The binder covered a patch of strands, loops and helix on a polymerase nucleotidyl transferase domain-containing protein from the Terrabacteria group. This surface mixed aliphatic and aromatic side chains with acidic and basic ones. All structures and outcomes described here were predicted computationally, and none was tested by experiment.

Target sequence: MLAVAEIADGVKEVAADYPVERIELFGSYAQNRATDNSDVDLLVEFTSLAVSLLTLSSLRRNLENRLGVSVDLVHLPLPEGSFLDVGETVMLYER

The binder was a nanobody, numbered here sequentially along its chain.

Starting sequence: EVQLVESGGGLVQAGGSLRLSCVASGIESLGILLAWYRQPPGNERDWVATILHRSTKYADSVKGRFTVSRDNAKNTLYLQMNSLEPEDTATYYCWDSRFNIWGQGTLVTVSS

Structure prediction before any mutation:
């Protein structure tokens, strides 16, 4: 189980190589209720709306390799009309 | 190739029920945030329901009648539609946040 500071360090290192505008932590880690089985849940906004599936997959894989845990990405912005209530978030990276 | 395929649409009388399925292929698992949208004939695509982990949200027009759920073992998203009304007639699409992809749609027609 990672500390949030460790997640932030890893995210900052990886995100620098991608066209990322910002990354926020949400879910169990952000709410301080993570367990050893918890995934790291991240909201990701890119600098462009046109991001390839290869870029998305590469980012997720590199984050998983750097952090040593499973990572879930939610690509922002959501389709029009969507509601997303993730609860509290922690800003990890902002360019 | 990553694909989402919707199924379960068809013709049903008002008051009836249908269950839609959305199956992913070419990926190990669906993302944690999934949604259903619908496009009525001649109109824009409207949001219907969202599931984030186990948390669900619904458009006001479908609350109490529709239930979104997922089965991670089958890599499948479901939409249970009860008490169907003619206004529910639309092509229904699933959407996956991990890959920002849509399915091809399944047509639901509700007759009076």
């Amino acid at each position: 189980m990672l500390a949030v500071a460790e997640i932030a360090d890893g995210v900052k290192e990886v995100a620098a190589d991608y066209p990322v505008e910002r990354i926020e932590l949400f879910g169990s880690y952000a709410q301080n209720r993570a367990t050893d089985n918890s995934d790291v849940d991240l909201l990701v906004e890119f600098t462009s709306l046109a991001v390839s599936l290869l870029t998305l997959s590469s980012l997720r894989r590199n984050l998983e390799n750097r952090l040593g845990v499973s990572v879930d990405l939610v690509h922002l912005p959501l389709p029009e009309g969507s509601f997303l209530d993730v609860g509290e978030t922690v800003m990890l990276y902002e360019r | 190739e990553v694909q989402l395929v919707e199924s379960g649409g068809g013709l049903v009388q008002a008051g009836g029920s249908l269950r839609l399925s959305c199956v992913a292929s070419g990926i190990e698992s669906l993302g944690i945030l999934l949604a259903w949208y619908r496009q009525p004939p001649g109109n824009e695509r409207d949001w219907v329901a969202t599931i984030l982990h186990r948390s669900t949200k619904y458009a006001d027009s479908v609350k109490g009648r529709f239930t979104v759920s997922r089965d991670n073992a089958k890599n499948t998203l479901y939409l249970q539609m009860n008490s169907l009304e003619p206004e529910d007639t639309a092509t229904y699409y699933c959407w996956d946040s991990r890959f920002n992809i849509w399915g091809q749609g399944t047509l639901v027609t509700v007759s009076s």

The first design put leucine in place of the binder's Ile32, in CDR1, and the modelled interaction got weaker. Isoleucine had rested against the target's Phe26, Asp41, Asp72 and Val74, whereas the leucine variant could not be placed reliably. The two residues are equal in size but branch at different points, which suggested that shape mattered here.

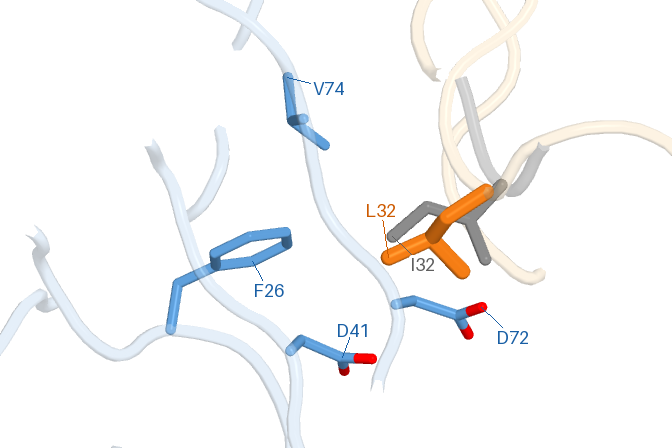
Leucine in place of Ile32 near the target's Phe26, Asp41, Asp72 and Val74, with the old side chain gray, the new one orange and target residues blue. Here and below, any dashes link polar atoms that lie close in one sampled model; a bond that most other predictions lack is treated as absent in the text.

Leucine in place of Trp95, in CDR3 of the starting design, was predicted to diminish binding. The tryptophan had lain against Leu78 and Pro79 in a target loop, and without it the docking became uncertain. Aromatic rings stack well on proline, and leucine offers no such flat face.

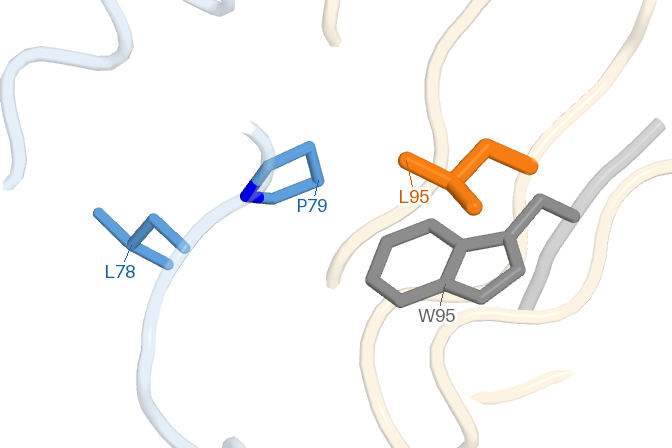
Leucine in place of Trp95, beside the target's Leu78 and Pro79.

With valine in place of Trp95, predicted binding was reduced. Again no dependable arrangement emerged. Valine is shorter than leucine and likewise lacks a ring, so it probably could not cover the target's Leu78 and Pro79.

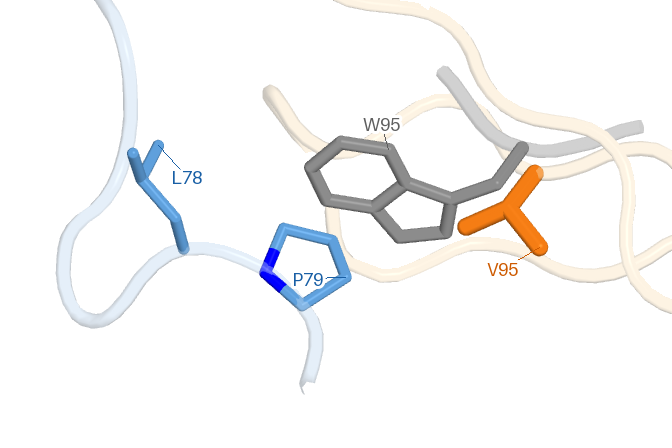
Valine in place of Trp95, with the target's Leu78 and Pro79.

Glycine in place of Phe99, also in CDR3, weakened the modelled interaction. Phenylalanine had leaned on Leu53 in a target helix, and the variant's position on the target was left in doubt. Glycine removes the side chain and makes a loop more flexible, either of which could have been costly.

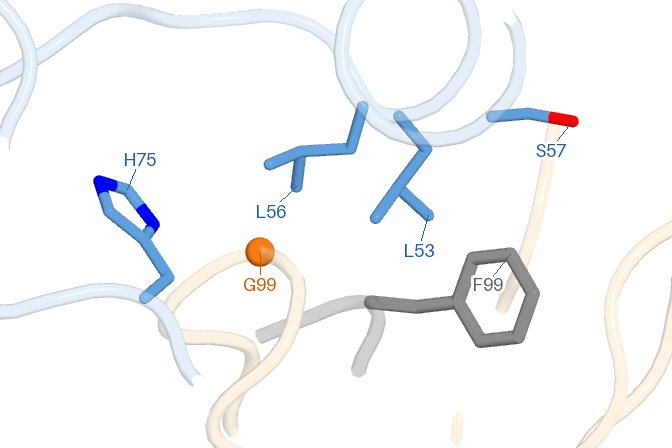
Glycine in place of Phe99, near the target's Leu53, Leu56, Ser57 and His75.

Isoleucine in place of Phe99 reduced predicted binding. It was hydrophobic enough to suit the target's Leu53, yet it gave no trustworthy complex. A broad ring may have mattered more than greasiness alone.

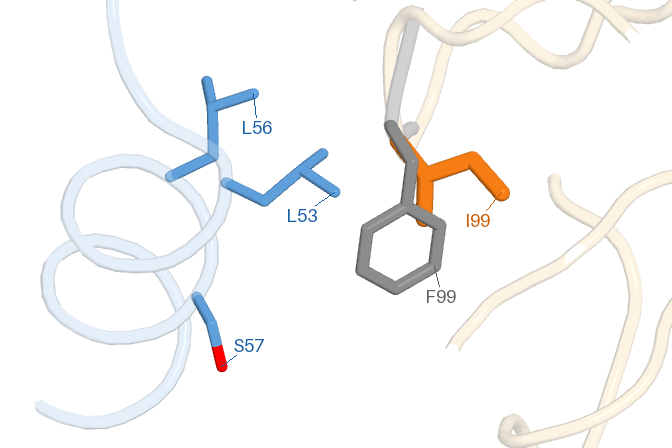
Isoleucine in place of Phe99, facing the target's Leu53, Leu56 and Ser57.

Glutamine in place of Arg98, in CDR3, was predicted to boost binding. Arginine had formed a salt bridge with the target's Asp72 but also sat near the target's positively charged Arg60. Neutral glutamine gave up the bridge and hydrogen bonded to Arg60, so relief from repulsion plausibly outweighed the lost attraction. Elsewhere, the binder's Phe99 reached the target's Leu56, while its Tyr37 lost a hydrogen bond to Ser82. This became the best design so far.

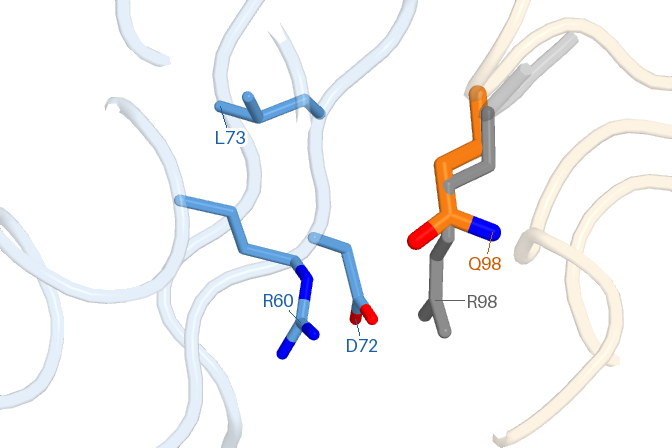
Glutamine in place of Arg98, among the target's Arg60, Asp72 and Leu73.

On that background, tyrosine in place of Asn100, in CDR3, strengthened the modelled interaction. Asparagine had touched only the target's His75. Tyrosine kept that contact, spread onto Leu49 and Pro77, and hydrogen bonded to the Pro77 backbone. The wider coverage apparently made up for losing a salt bridge from the binder's Glu28 to Arg60, along with the contact between Phe99 and Leu56. The tyrosine was carried forward.

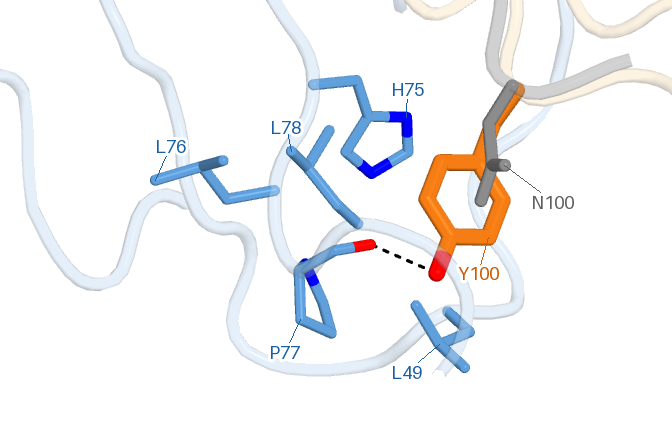
Tyrosine in place of Asn100, alongside the target's Leu49, His75, Leu76, Pro77 and Leu78.

Next came tyrosine in place of Leu33, in CDR1, and predicted binding improved. Leucine had nestled against the target's Val74, Leu78 and Leu84. Tyrosine held on to these, added Phe83 and hydrogen bonded to its backbone. A ring with a polar tip seemed well suited to a hydrophobic patch edged by exposed backbone. Some contacts slipped, including that of the binder's Ile32 with Asp41, but the best design so far now carried Tyr33, Gln98 and Tyr100.

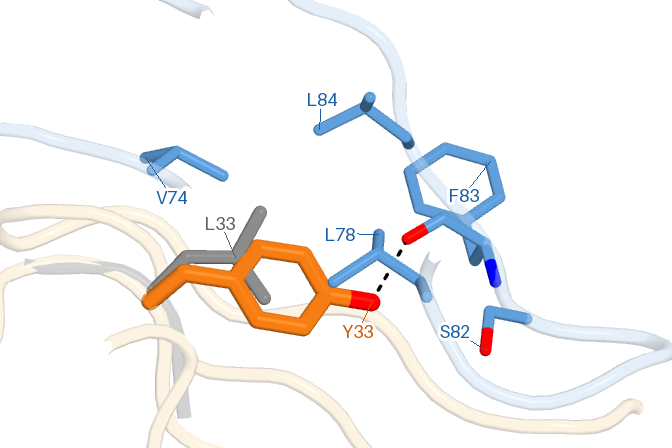
Tyrosine in place of Leu33, against the target's Val74, Leu78, Ser82, Phe83 and Leu84.

Aspartate in place of Arg54, in CDR2, was predicted to diminish binding and was dropped. Neither residue made a lasting contact with the target, and the binder's Tyr100 even gained contacts with Pro77. The contacts therefore did not explain the outcome.

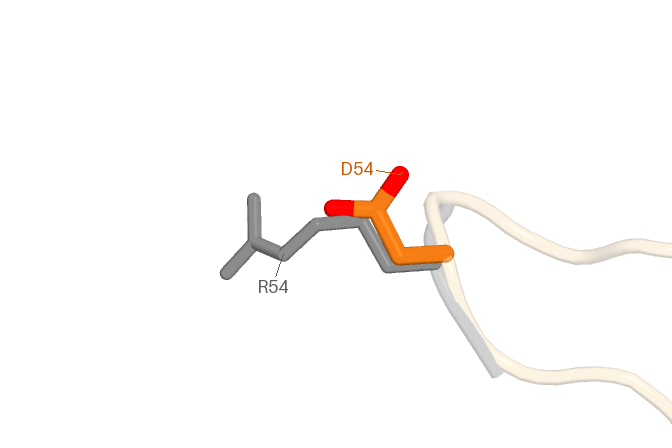
Aspartate in place of Arg54, with no target residue close enough to draw.

Tryptophan in place of Phe99 left predicted binding essentially unchanged. The larger ring stayed on the target's Leu53 and extended to Ser57, while the binder's Gln98 picked up contacts with Leu73. The position evidently had room for another aromatic residue, but the extra contacts brought no clear benefit, and phenylalanine stayed.

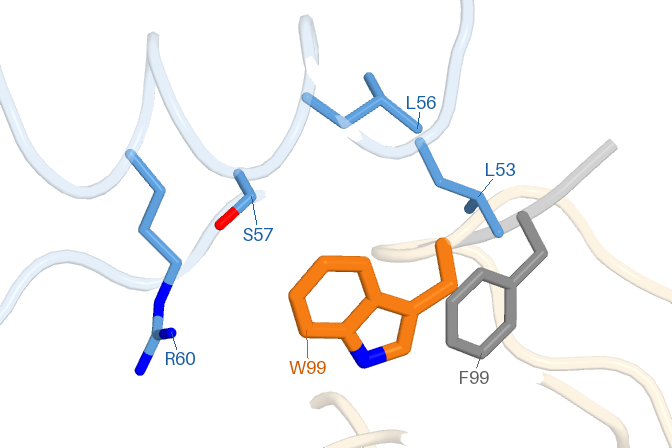
Tryptophan in place of Phe99, by the target's Leu53, Leu56, Ser57 and Arg60.

Leucine in place of Ile32, now on the best design so far, made the modelled interaction much weaker. Leucine touched the target's Phe26, Asp72 and Val74, as isoleucine had, and Asp41 too. The binder's Val2 did part from Leu53, but that hardly accounted for so large a fall. Touching the same neighbors did not guarantee an equally good fit.

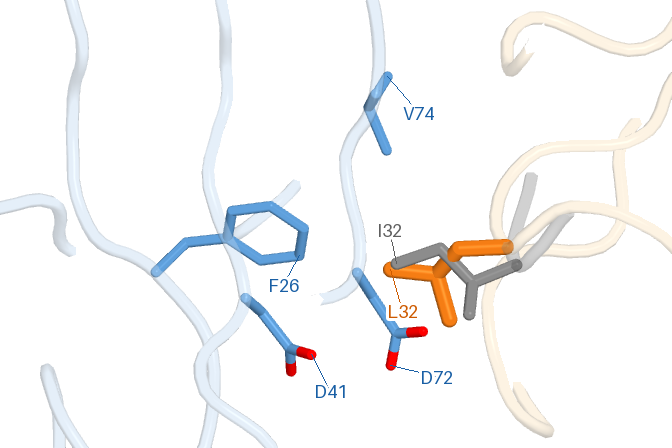
Leucine in place of Ile32, surrounded by the target's Phe26, Asp41, Asp72 and Val74.

Proline in place of Leu52, in CDR2, sharply reduced predicted binding. Leucine had only grazed the target's Phe26, Asp85 and Val86, yet the variant found no convincing placement. Proline restricts the backbone and cannot donate a backbone hydrogen bond, so it may have distorted the loop.

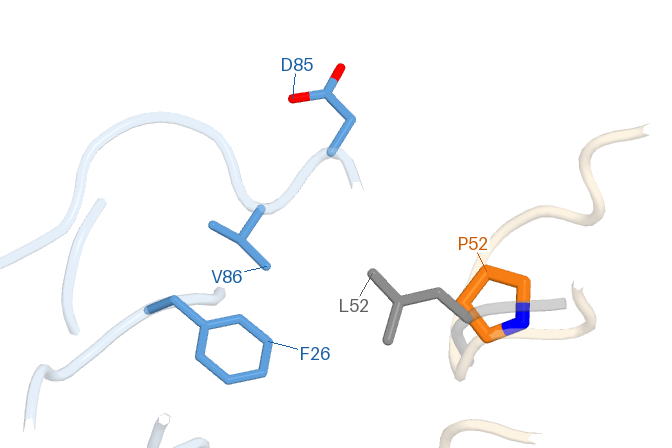
Proline in place of Leu52, near the target's Phe26, Asp85 and Val86.

One design combined arginine in place of Tyr33, lysine in place of Ser97 and methionine in place of Phe99, and it was predicted to diminish binding greatly. The binder's Ser97, in CDR3, had sat against the target's Val74 and shared a backbone hydrogen bond with His75, while Tyr33 and Phe99 had covered hydrophobic residues. The new complex was too uncertain to interpret. Long, charged side chains near Val74 were a plausible problem, though no single substitution could be blamed.

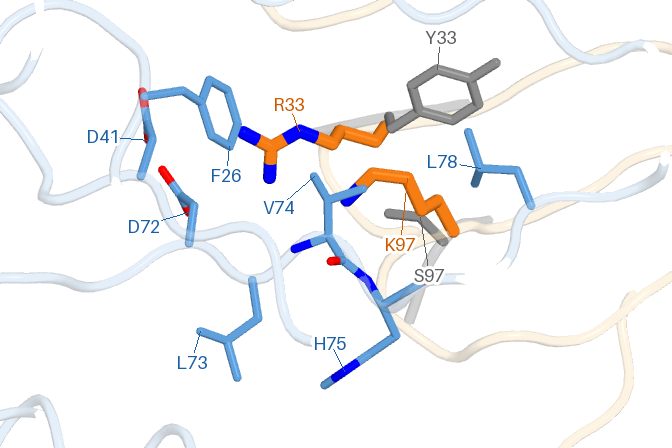
Arginine in place of Tyr33 and lysine in place of Ser97, laid onto the earlier design's pose near the target's Phe26, Asp41, Val74, His75 and Leu78.

With arginine in place of Ile32, the modelled interaction became far weaker. Arginine formed salt bridges with the target's Asp39 and Asp72 but gave up isoleucine's contacts with Phe26 and Val74, and the binder's Phe99 came off Leu53. Pairing charges apparently could not replace a close nonpolar fit.

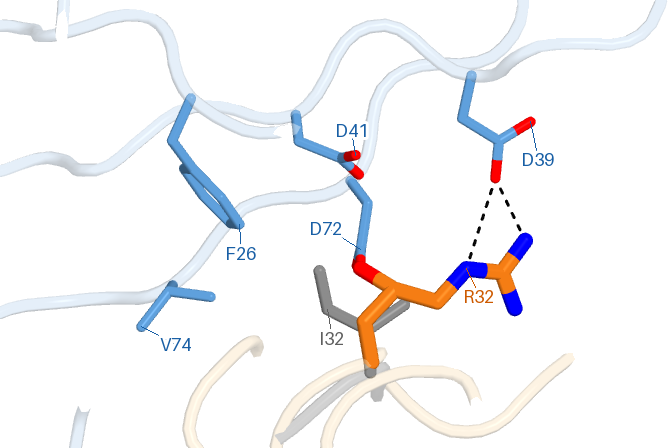
Arginine in place of Ile32, with the target's Phe26, Asp39, Asp41, Asp72 and Val74.

Tyrosine in place of Trp95, tryptophan in place of Phe99 and valine in place of Tyr100 together improved predicted binding. Tyr95 kept a ring on the target's Pro79, and Trp99 lay on Ser57 instead of Leu53. Val100 retained His75 and reached Leu56, giving up tyrosine's contacts with Leu76. The binder's Gln98 also settled against Arg60 and bonded to the Leu73 backbone. Since Trp99 alone had made little difference, the gain presumably involved the other substitutions or the combination. All three entered the best design so far.

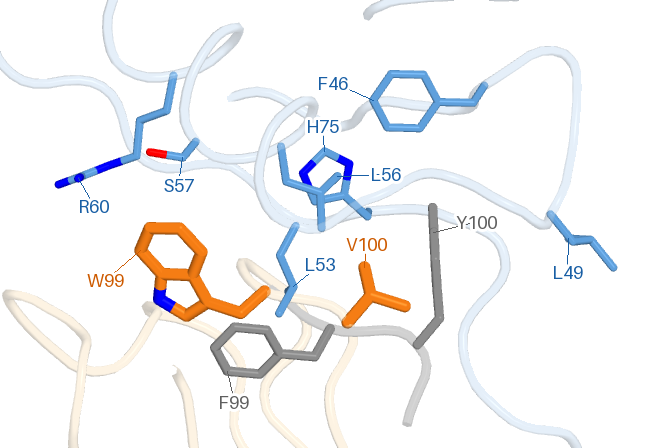
Valine in place of Tyr100 and tryptophan in place of Phe99, near the target's Leu53, Leu56, Ser57, Arg60 and His75.

Asparagine in place of Leu52 was predicted to diminish binding markedly. It traded leucine's light contacts for a hydrogen bond to the backbone of the target's Asp85. Meanwhile the binder's Tyr33 gained contacts with Asp85 and Val86 but stopped pressing on Phe83, and Ile32 left Val74. The new polar contacts seemed to come at the expense of the hydrophobic center.

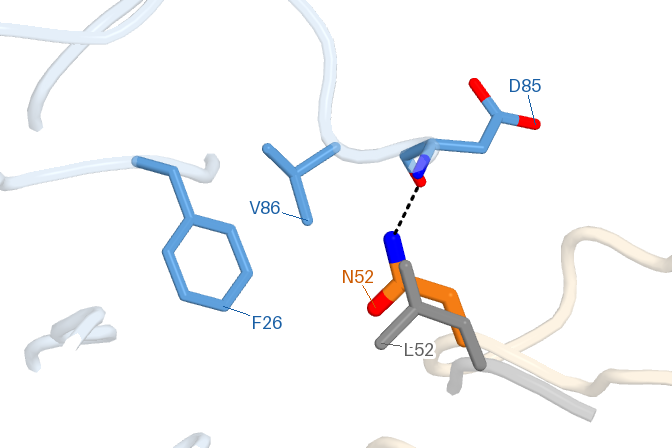
Asparagine in place of Leu52, beside the target's Phe26, Asp85 and Val86.

Predicted binding fell steeply with leucine in place of Thr50, in CDR2. Threonine had just brushed the target's Phe83, and the variant had no well-defined docking. The bulkier leucine may have crowded this part of the interface.

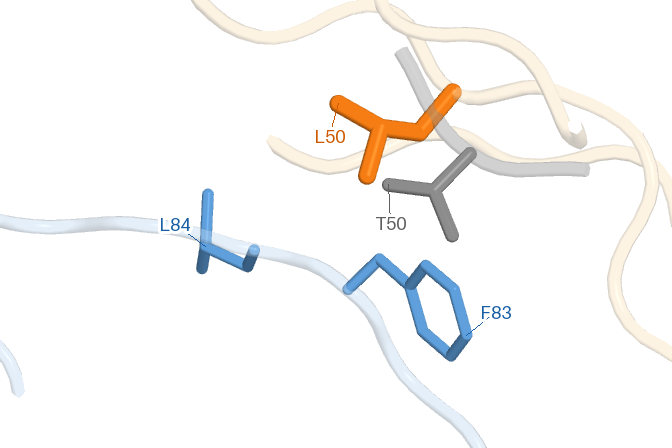
Leucine in place of Thr50, next to the target's Phe83 and Leu84.

Phenylalanine in place of Ile32 left the modelled interaction much weaker. Where isoleucine had fitted among the target's Phe26, Asp41, Asp72 and Val74, phenylalanine held no consistent contact, and the binder's Tyr33 lost its packing against Phe83. The ring was probably the wrong size or shape for the site.

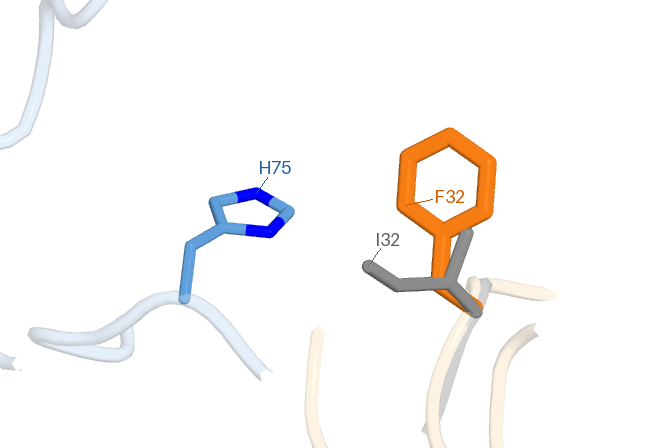
Phenylalanine in place of Ile32, with the old binder laid onto the new pose and the target's His75 drawn.

Phenylalanine in place of Tyr33, isoleucine in place of Gln98 and isoleucine in place of Val100 greatly reduced predicted binding. No reliable complex was obtained. The design removed the hydroxyl of Tyr33, which had bonded to the target's Phe83 backbone, put a nonpolar group beside Arg60, and added bulk near Leu56 and His75. Any of these could have contributed.

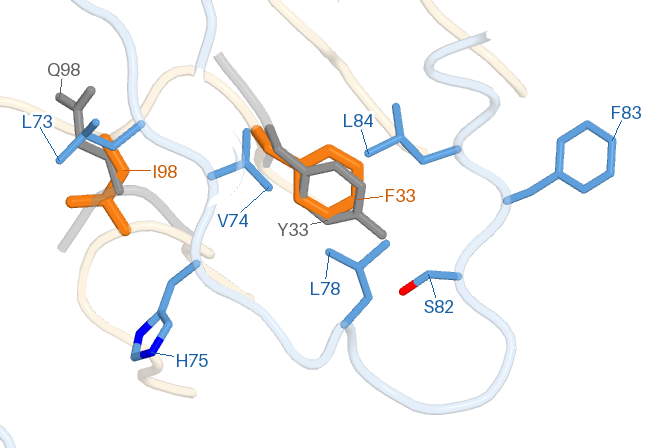
Phenylalanine in place of Tyr33 and isoleucine in place of Gln98, with the target's Leu73, Val74, His75, Leu78, Phe83 and Leu84.

The best design overall carried Tyr33, Tyr95, Gln98, Trp99 and Val100. Its predicted binding was far stronger than that of the starting design, and its interface was modelled with confidence.

Final sequence: EVQLVESGGGLVQAGGSLRLSCVASGIESLGIYLAWYRQPPGNERDWVATILHRSTKYADSVKGRFTVSRDNAKNTLYLQMNSLEPEDTATYYCYDSQWVIWGQGTLVTVSS

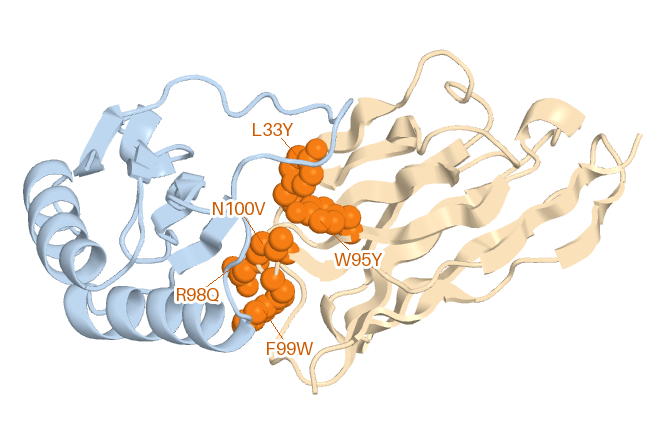
The whole final complex, with the target pale blue, the binder pale orange and the side chains that differ from the start as orange spheres.

The predictions favored a binder that covered the target's hydrophobic strand and loop residues closely. They preferred isoleucine at binder position 32, against Phe26 and Val74, and tyrosine at 33, spanning Val74, Leu78, Phe83 and Leu84. In CDR3 they favored aromatic rings at 95, on Pro79, and at 99, on the helix, with neutral, polar glutamine at 98 beside Arg60. Position 100 did well with tyrosine or, alongside Tyr95 and Trp99, with valine. Ser97 supplied a backbone bond to the target's His75, His53 bonded to Asp41, and the framework residues Tyr37, Trp47 and Trp102 supported the loop from Pro79 to Phe83.

The predictions argued against leucine, arginine or phenylalanine at binder position 32, aliphatic residues at 95, glycine or isoleucine at 99, and a positive charge at 98. In CDR2 they favored keeping Thr50, Leu52 and Arg54, although these touched the target lightly or not at all. New salt bridges and hydrogen bonds were not favored when they displaced the hydrophobic packing around the target's Val74.